# Mutating a nanobody against a Bacteroides DUF3874 protein

The target was the DUF3874 domain-containing protein from Bacteroides sp. CAG:633.

Target sequence: MTPAEEVLGANFQFARPGEQGARVMSAAALYAALKQQNPSALTGYSCLAFSRLLAQLGRRVHTRYGNGYWVKEGRMQEGEGMDK

Starting nanobody, numbered sequentially along the chain: QVQLQESGGGLVQPGGSLRLSCAASGSISDLAGVGWYRQPPGKQREWVATIDSEGDTYYADSVKGRFAISRDNAKNTVYLQMNDLKPEDTAVYYCNAQGLDSQSWGQGTQVTVSS

All structures and effects on binding here are a prediction model's presumably sensible guesses, not measurements.

1. Relative to the starting design, T50->E + D101->Q made the predicted interaction much weaker. Binder T50, in CDR2, had rested against target P17 and G18, while D101, in CDR3, had hydrogen-bonded to target V24 and S26. The variant could not be placed reliably on the target. A charge beside proline may have been unwelcome, or glutamine too long to suit S26, but the two effects could not be separated. The starting design remained the current lead.

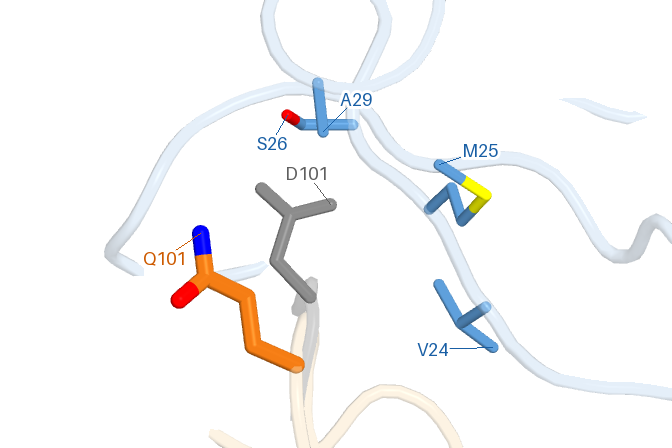
Close-up of D101->Q, with the old side chain in gray, the new one in orange, and target V24, M25, S26 and A29 in blue. Here and below, any dashes link polar atoms that lie close in one sampled model; the text counts only contacts that most of the models share.

2. Once L100->Y + D101->P was introduced, the modelled interaction weakened. Binder L100 had lain against target S26, Y65 and G66, whereas the tyrosine leaned on V24. The proline made no steady contact, giving up the aspartate's bonds to target V24 and S26. Proline lacks a backbone NH and restricts loop shape, so it plausibly suited this backbone pairing poorly. New contacts elsewhere, including a salt bridge from binder D56 to target R59, did not compensate.

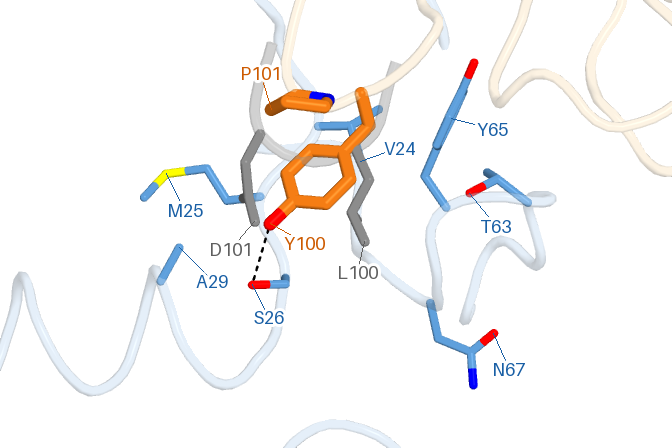
L100->Y + D101->P beside target V24, M25, S26, T63 and Y65.

3. The G33->W + D101->Y variant's predicted grip was far looser than the current lead's. Binder G33, in CDR1, had only grazed target W70, while D101 had held the target's V24 to S26 stretch. No dependable arrangement of the complex emerged. Either large ring might have crowded the interface, and the tyrosine also removed a carboxylate well suited to hydrogen bonding.

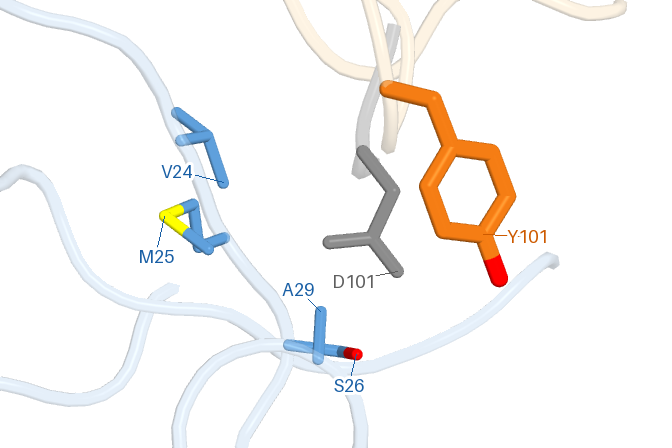
D101->Y beside target V24, M25, S26 and A29.

4. When Q98->E + D101->S was introduced, the computed complex was about as tight as before, and the lead stayed unchanged. At binder position 98, glutamate gave up a hydrogen bond to the target's A22 backbone and contact with R23, lying against V24 and W70. Serine at 101 lost target M25 and S26 but kept the backbone pairing with V24. Other contacts were traded too: binder R45 lost its bond to target Q20, and binder E54 gained one to the backbone of target H62. The aspartate was apparently replaceable here, perhaps because the backbone pairing survived.

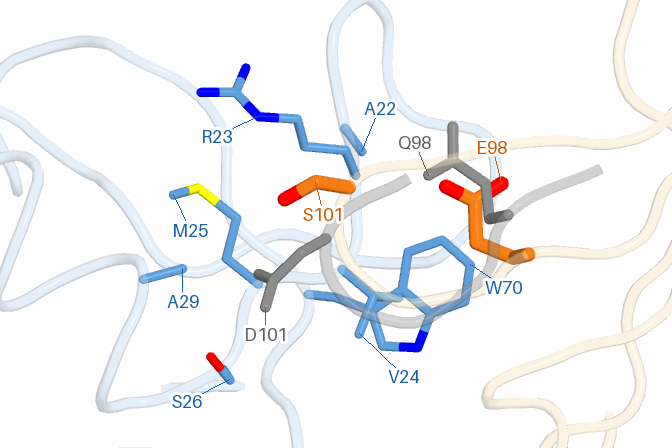
Q98->E + D101->S with target A22, R23, V24, S26 and W70.

5. Per the model, G33->F probably left recognition of the target intact. Where glycine had scarcely reached target W70, the phenyl ring met P17, V24, V61 and W70, a nonpolar set that should suit it. Meanwhile binder A32 moved from target V24 to T63, and binder T50 lost target G18. Those adjustments may have cancelled any benefit from the ring, and the mutation was not kept.

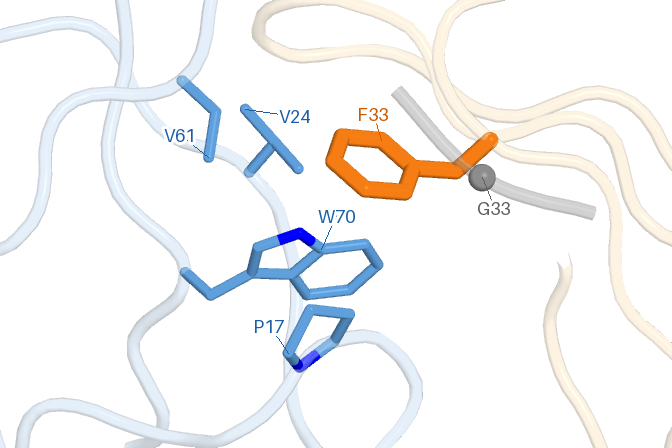
G33->F among target P17, V24, V61 and W70.

6. Predicted affinity after Y58->T + L100->M was sharply reduced. Binder Y58 had sat against target P17, and L100 against target S26, Y65 and G66. The variant had no trustworthy pose to inspect. Losing an aromatic ring against proline was one possible cause, and swapping branched leucine for more flexible methionine was another.

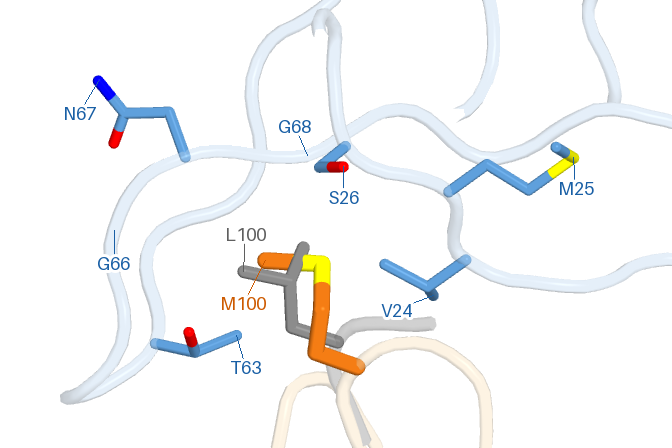
L100->M near target V24, S26, T63 and G66.

7. Relative to the current lead, Y58->H made the predicted interaction stronger. The histidine lay against target P17 just as the tyrosine had, so the contacts did not explain the gain. A smaller ring may simply have fitted this spot more comfortably while still offering proline a flat face. This variant became the current lead, and H58 was carried forward.

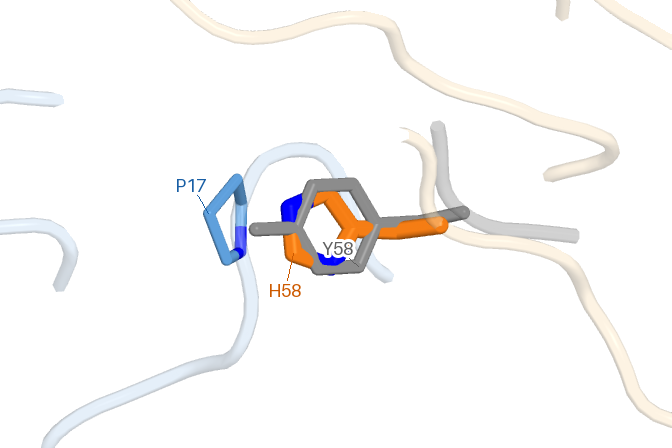
Y58->H next to target P17.

8. Once G33->N was introduced, the modelled interaction weakened greatly. The glycine had been in slight contact with target W70, and with asparagine the binder found no convincing placement. Size alone seemed an unlikely cause, since the larger phenylalanine had been tolerated in the starting design. More plausibly, a polar amide lacked hydrogen-bond partners in the greasy space by target P17 and W70.

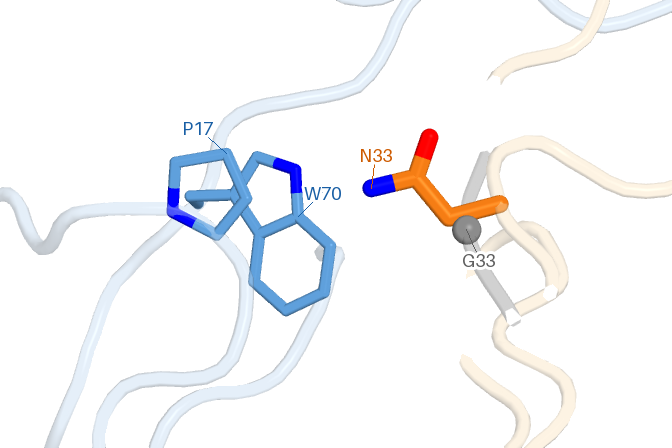
G33->N near target P17 and W70.

9. The T50->S variant's computed grip was much looser than before. In the current lead, binder T50 hydrogen-bonded to the backbone of target P17 and nestled against P17 and G18. Serine kept the hydrogen bond but lost the close packing. The two side chains differ only by a methyl group, which suggested that this small piece of nonpolar bulk mattered a great deal.

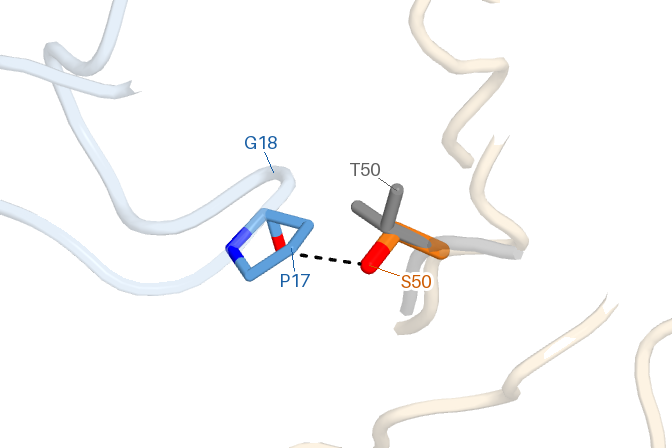
T50->S beside target P17 and G18.

10. When A32->L + L100->E was introduced, the predicted complex was weaker. Leucine at binder position 32 added target W70 to the alanine's contact with V24. Glutamate at 100 left target S26, Y65 and G66 for T63 and R64, forming a salt bridge with the arginine and a hydrogen bond to its backbone. The whole binder shifted, and its D30 lost its own salt bridge to R64, although its D61 gained one with target R16. The new acid may have merely displaced an existing partner, though neither mutation was tested alone.

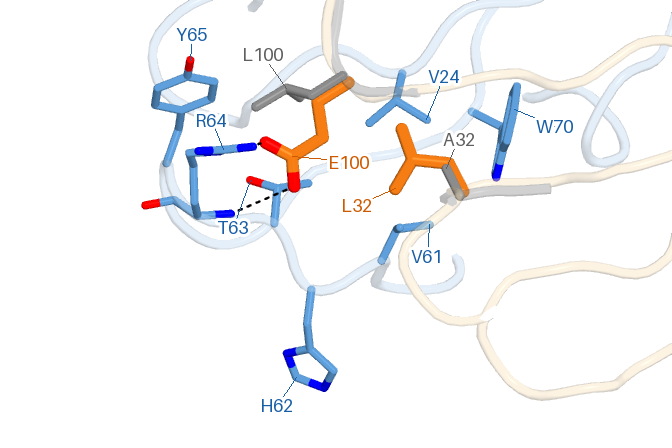
A32->L + L100->E with target V24, T63, R64, Y65 and W70, the old binder laid onto the new pose.

11. Per the model, A32->Y + Q98->Y probably enhanced recognition of the target. Binder A32 had touched only target V24, but Y32 extended across V24, V61, H62 and T63, hydrogen-bonding to T63 and the G66 backbone. Binder Y98 exchanged the glutamine's bond to the target's A22 backbone for one to the G18 backbone, and lay against G18, R23 and W70. Elsewhere, target Y65 passed from binder L100 to D30, and binder Y37 gained a bond to the backbone of target G21. Each tyrosine offered both a broad ring and a polar tip, which likely suited this mix of nonpolar side chains and exposed backbone. The credit belonged to the pair, and both joined H58 in the current lead.

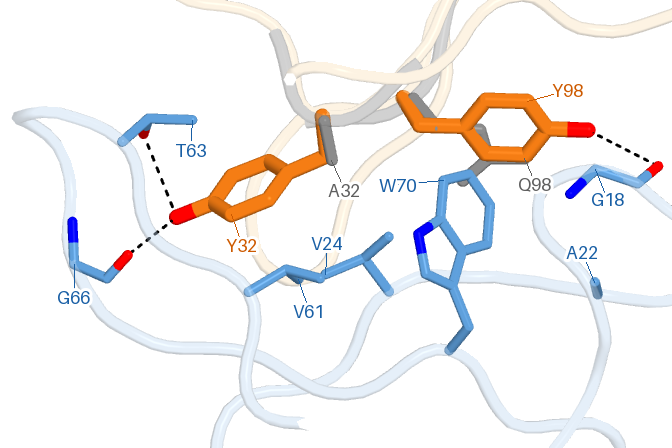
A32->Y + Q98->Y among target G18, A22, V24, V61, T63, G66 and W70.

12. Expected affinity after Y98->L was greatly reduced. The tyrosine had spanned target G18, R23 and W70, and the leucine variant could not be positioned with any certainty. Leucine is hydrophobic but shorter, with neither a flat ring nor a hydroxyl to offer the G18 backbone. Greasiness alone was apparently not enough here.

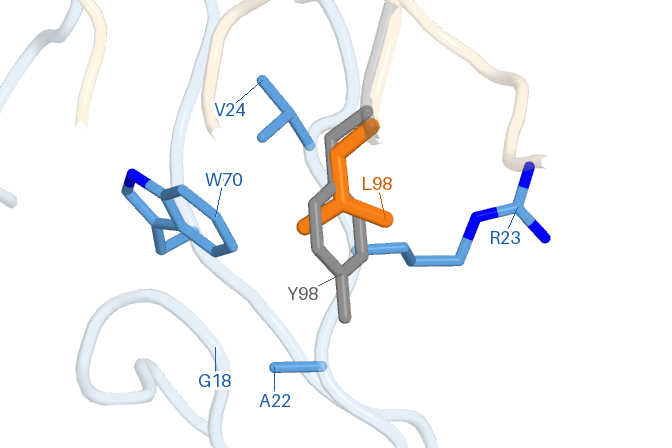
Y98->L near target G18, R23, V24 and W70.

13. Relative to the current lead, L31->W + D52->S made the modelled interaction far weaker. Tryptophan at binder position 31 only brushed target T63, as leucine had, while serine at 52 lost most of the aspartate's contact with target P17. Binder Y32 picked up target W70, but binder Y37 lost its bond to the backbone of target G21. Thinner coverage of P17 or awkward bulk in CDR1 could have contributed, though such modest changes did not fully explain so large a drop.

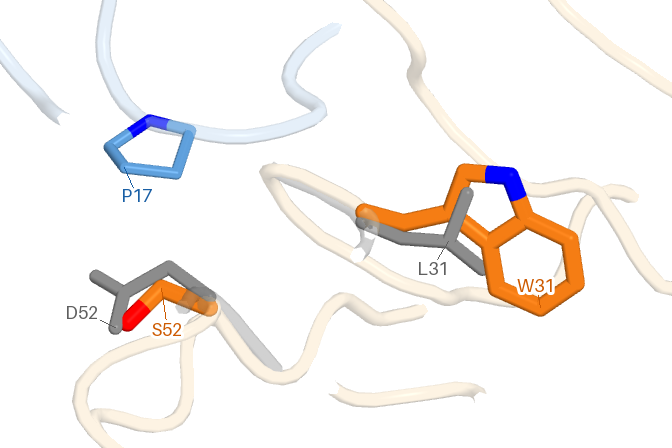
L31->W + D52->S shown with target P17.

14. Once Y32->R was introduced, the predicted interaction weakened severely. The tyrosine had covered target V24 and V61 through T63, with hydrogen bonds to T63 and G66, and the arginine variant yielded no reliable complex. A flexible, charged side chain was probably a poor substitute against the valines, and the target's nearby R64 may have repelled it.

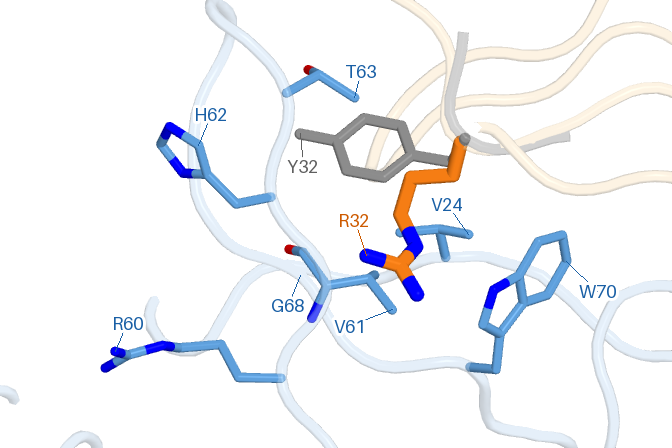
Y32->R with target V24, V61, H62, T63 and W70, the variant laid onto the earlier design's pose.

15. The T50->I + Y98->P variant's grip was computed to be far looser than before. Isoleucine at binder position 50 retained target P17 and G18 and reached W70 as well. Proline at 98 kept only target W70, losing R23 and all contact with G18. Binder Y32 also lost its contact with target H62 and its bond to T63, and binder Y37 came away from target Q20. The lost contacts pointed toward the proline, but this pair alone could not establish that.

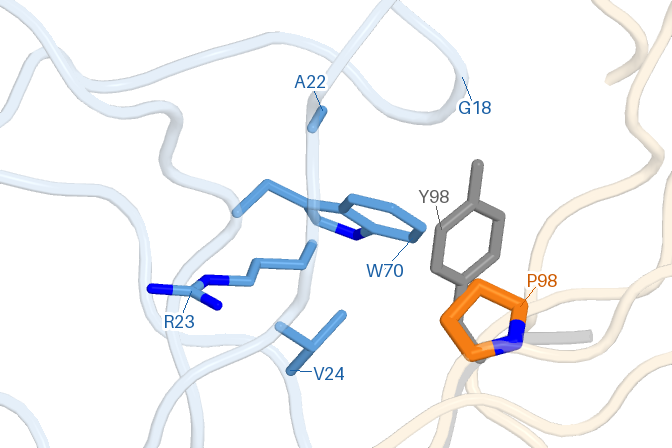
Y98->P near target G18, A22, R23, V24 and W70.

16. When L100->F + D101->G was introduced, the modelled complex was much weaker. Binder L100 had rested on target S26, and D101 had bonded to S26 and paired with the V24 backbone. The variant's placement was too uncertain to read new contacts from. Glycine can make backbone hydrogen bonds, but its flexibility may have loosened CDR3, or the phenyl ring may have fitted badly next door.

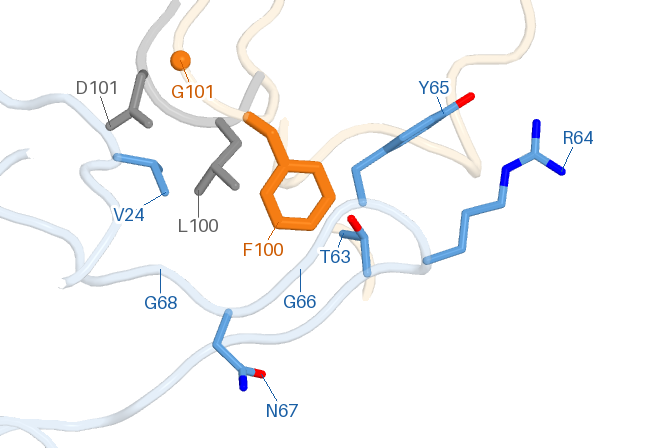
L100->F + D101->G with target V24, T63, R64, Y65 and G66, the variant laid onto the earlier design's pose.

17. Per the model, Y98->P on its own probably impaired recognition of the target severely. The proline touched target V24 and W70 but gave up G18 and R23. The losses again spread, as binder D30, Y32 and Y37 lost packing against target Y65, H62 and Q20, respectively. Proline was therefore sufficient for a large predicted drop, perhaps by both removing the aromatic ring and constraining CDR3. That left the separate effect of T50->I in variant 15 unknown.

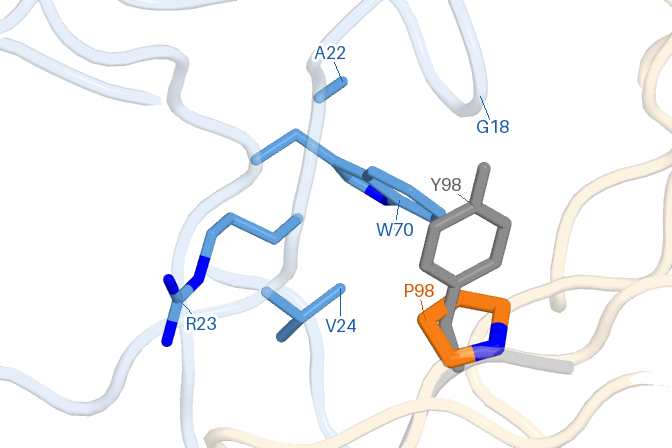
Y98->P with target G18, A22, R23, V24 and W70.

The best design overall was variant 11, which carried A32->Y + Y58->H + Q98->Y. It was predicted to bind far better than the starting nanobody, and its interface was modelled with confidence.

Final sequence: QVQLQESGGGLVQPGGSLRLSCAASGSISDLYGVGWYRQPPGKQREWVATIDSEGDTHYADSVKGRFAISRDNAKNTVYLQMNDLKPEDTAVYYCNAYGLDSQSWGQGTQVTVSS

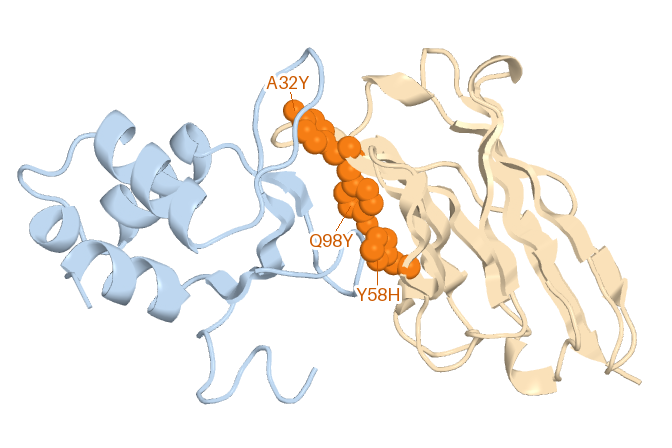
The whole final complex, with the target in pale blue, the binder in pale orange, and the side chains of A32->Y, Y58->H and Q98->Y as orange spheres.

Taken together, the predictions favored a binder that held the target's R16 to A22 loop, its V61 to G66 loop, and the strand residues V24 and W70. Tyrosines at binder positions 32 and 98 did this best, each combining broad packing with hydrogen bonding to one of the loops. Around target P17, the preference was for a close fit from binder T50 with its methyl group, D52, and the compact ring of H58.

The favored design also kept several inherited contacts. Binder D101 paired with the target's V24 backbone and bonded to S26, where binder L100 also rested, although serine at 101 was tolerated in one pair. Binder D30 formed a salt bridge with target R64, as binder E54 did with target R59 in the final model, and framework residues Y37, R45 and W47 held the target loop around Q20. These acidic and framework contacts at 30, 54, 37, 45 and 47 were never tested by mutation.

The predictions argued against arginine at binder position 32, asparagine at 33, serine at 50, and leucine or proline at 98. Every variant that replaced L100, or put anything but serine in place of D101, also fared worse, though always alongside a second mutation. Extra contacts alone were no guarantee, as phenylalanine at 33 showed. What the predictions favored was well-fitted rings with polar groups, added while the backbone pairing with target V24 and the packing around target P17 stayed in place.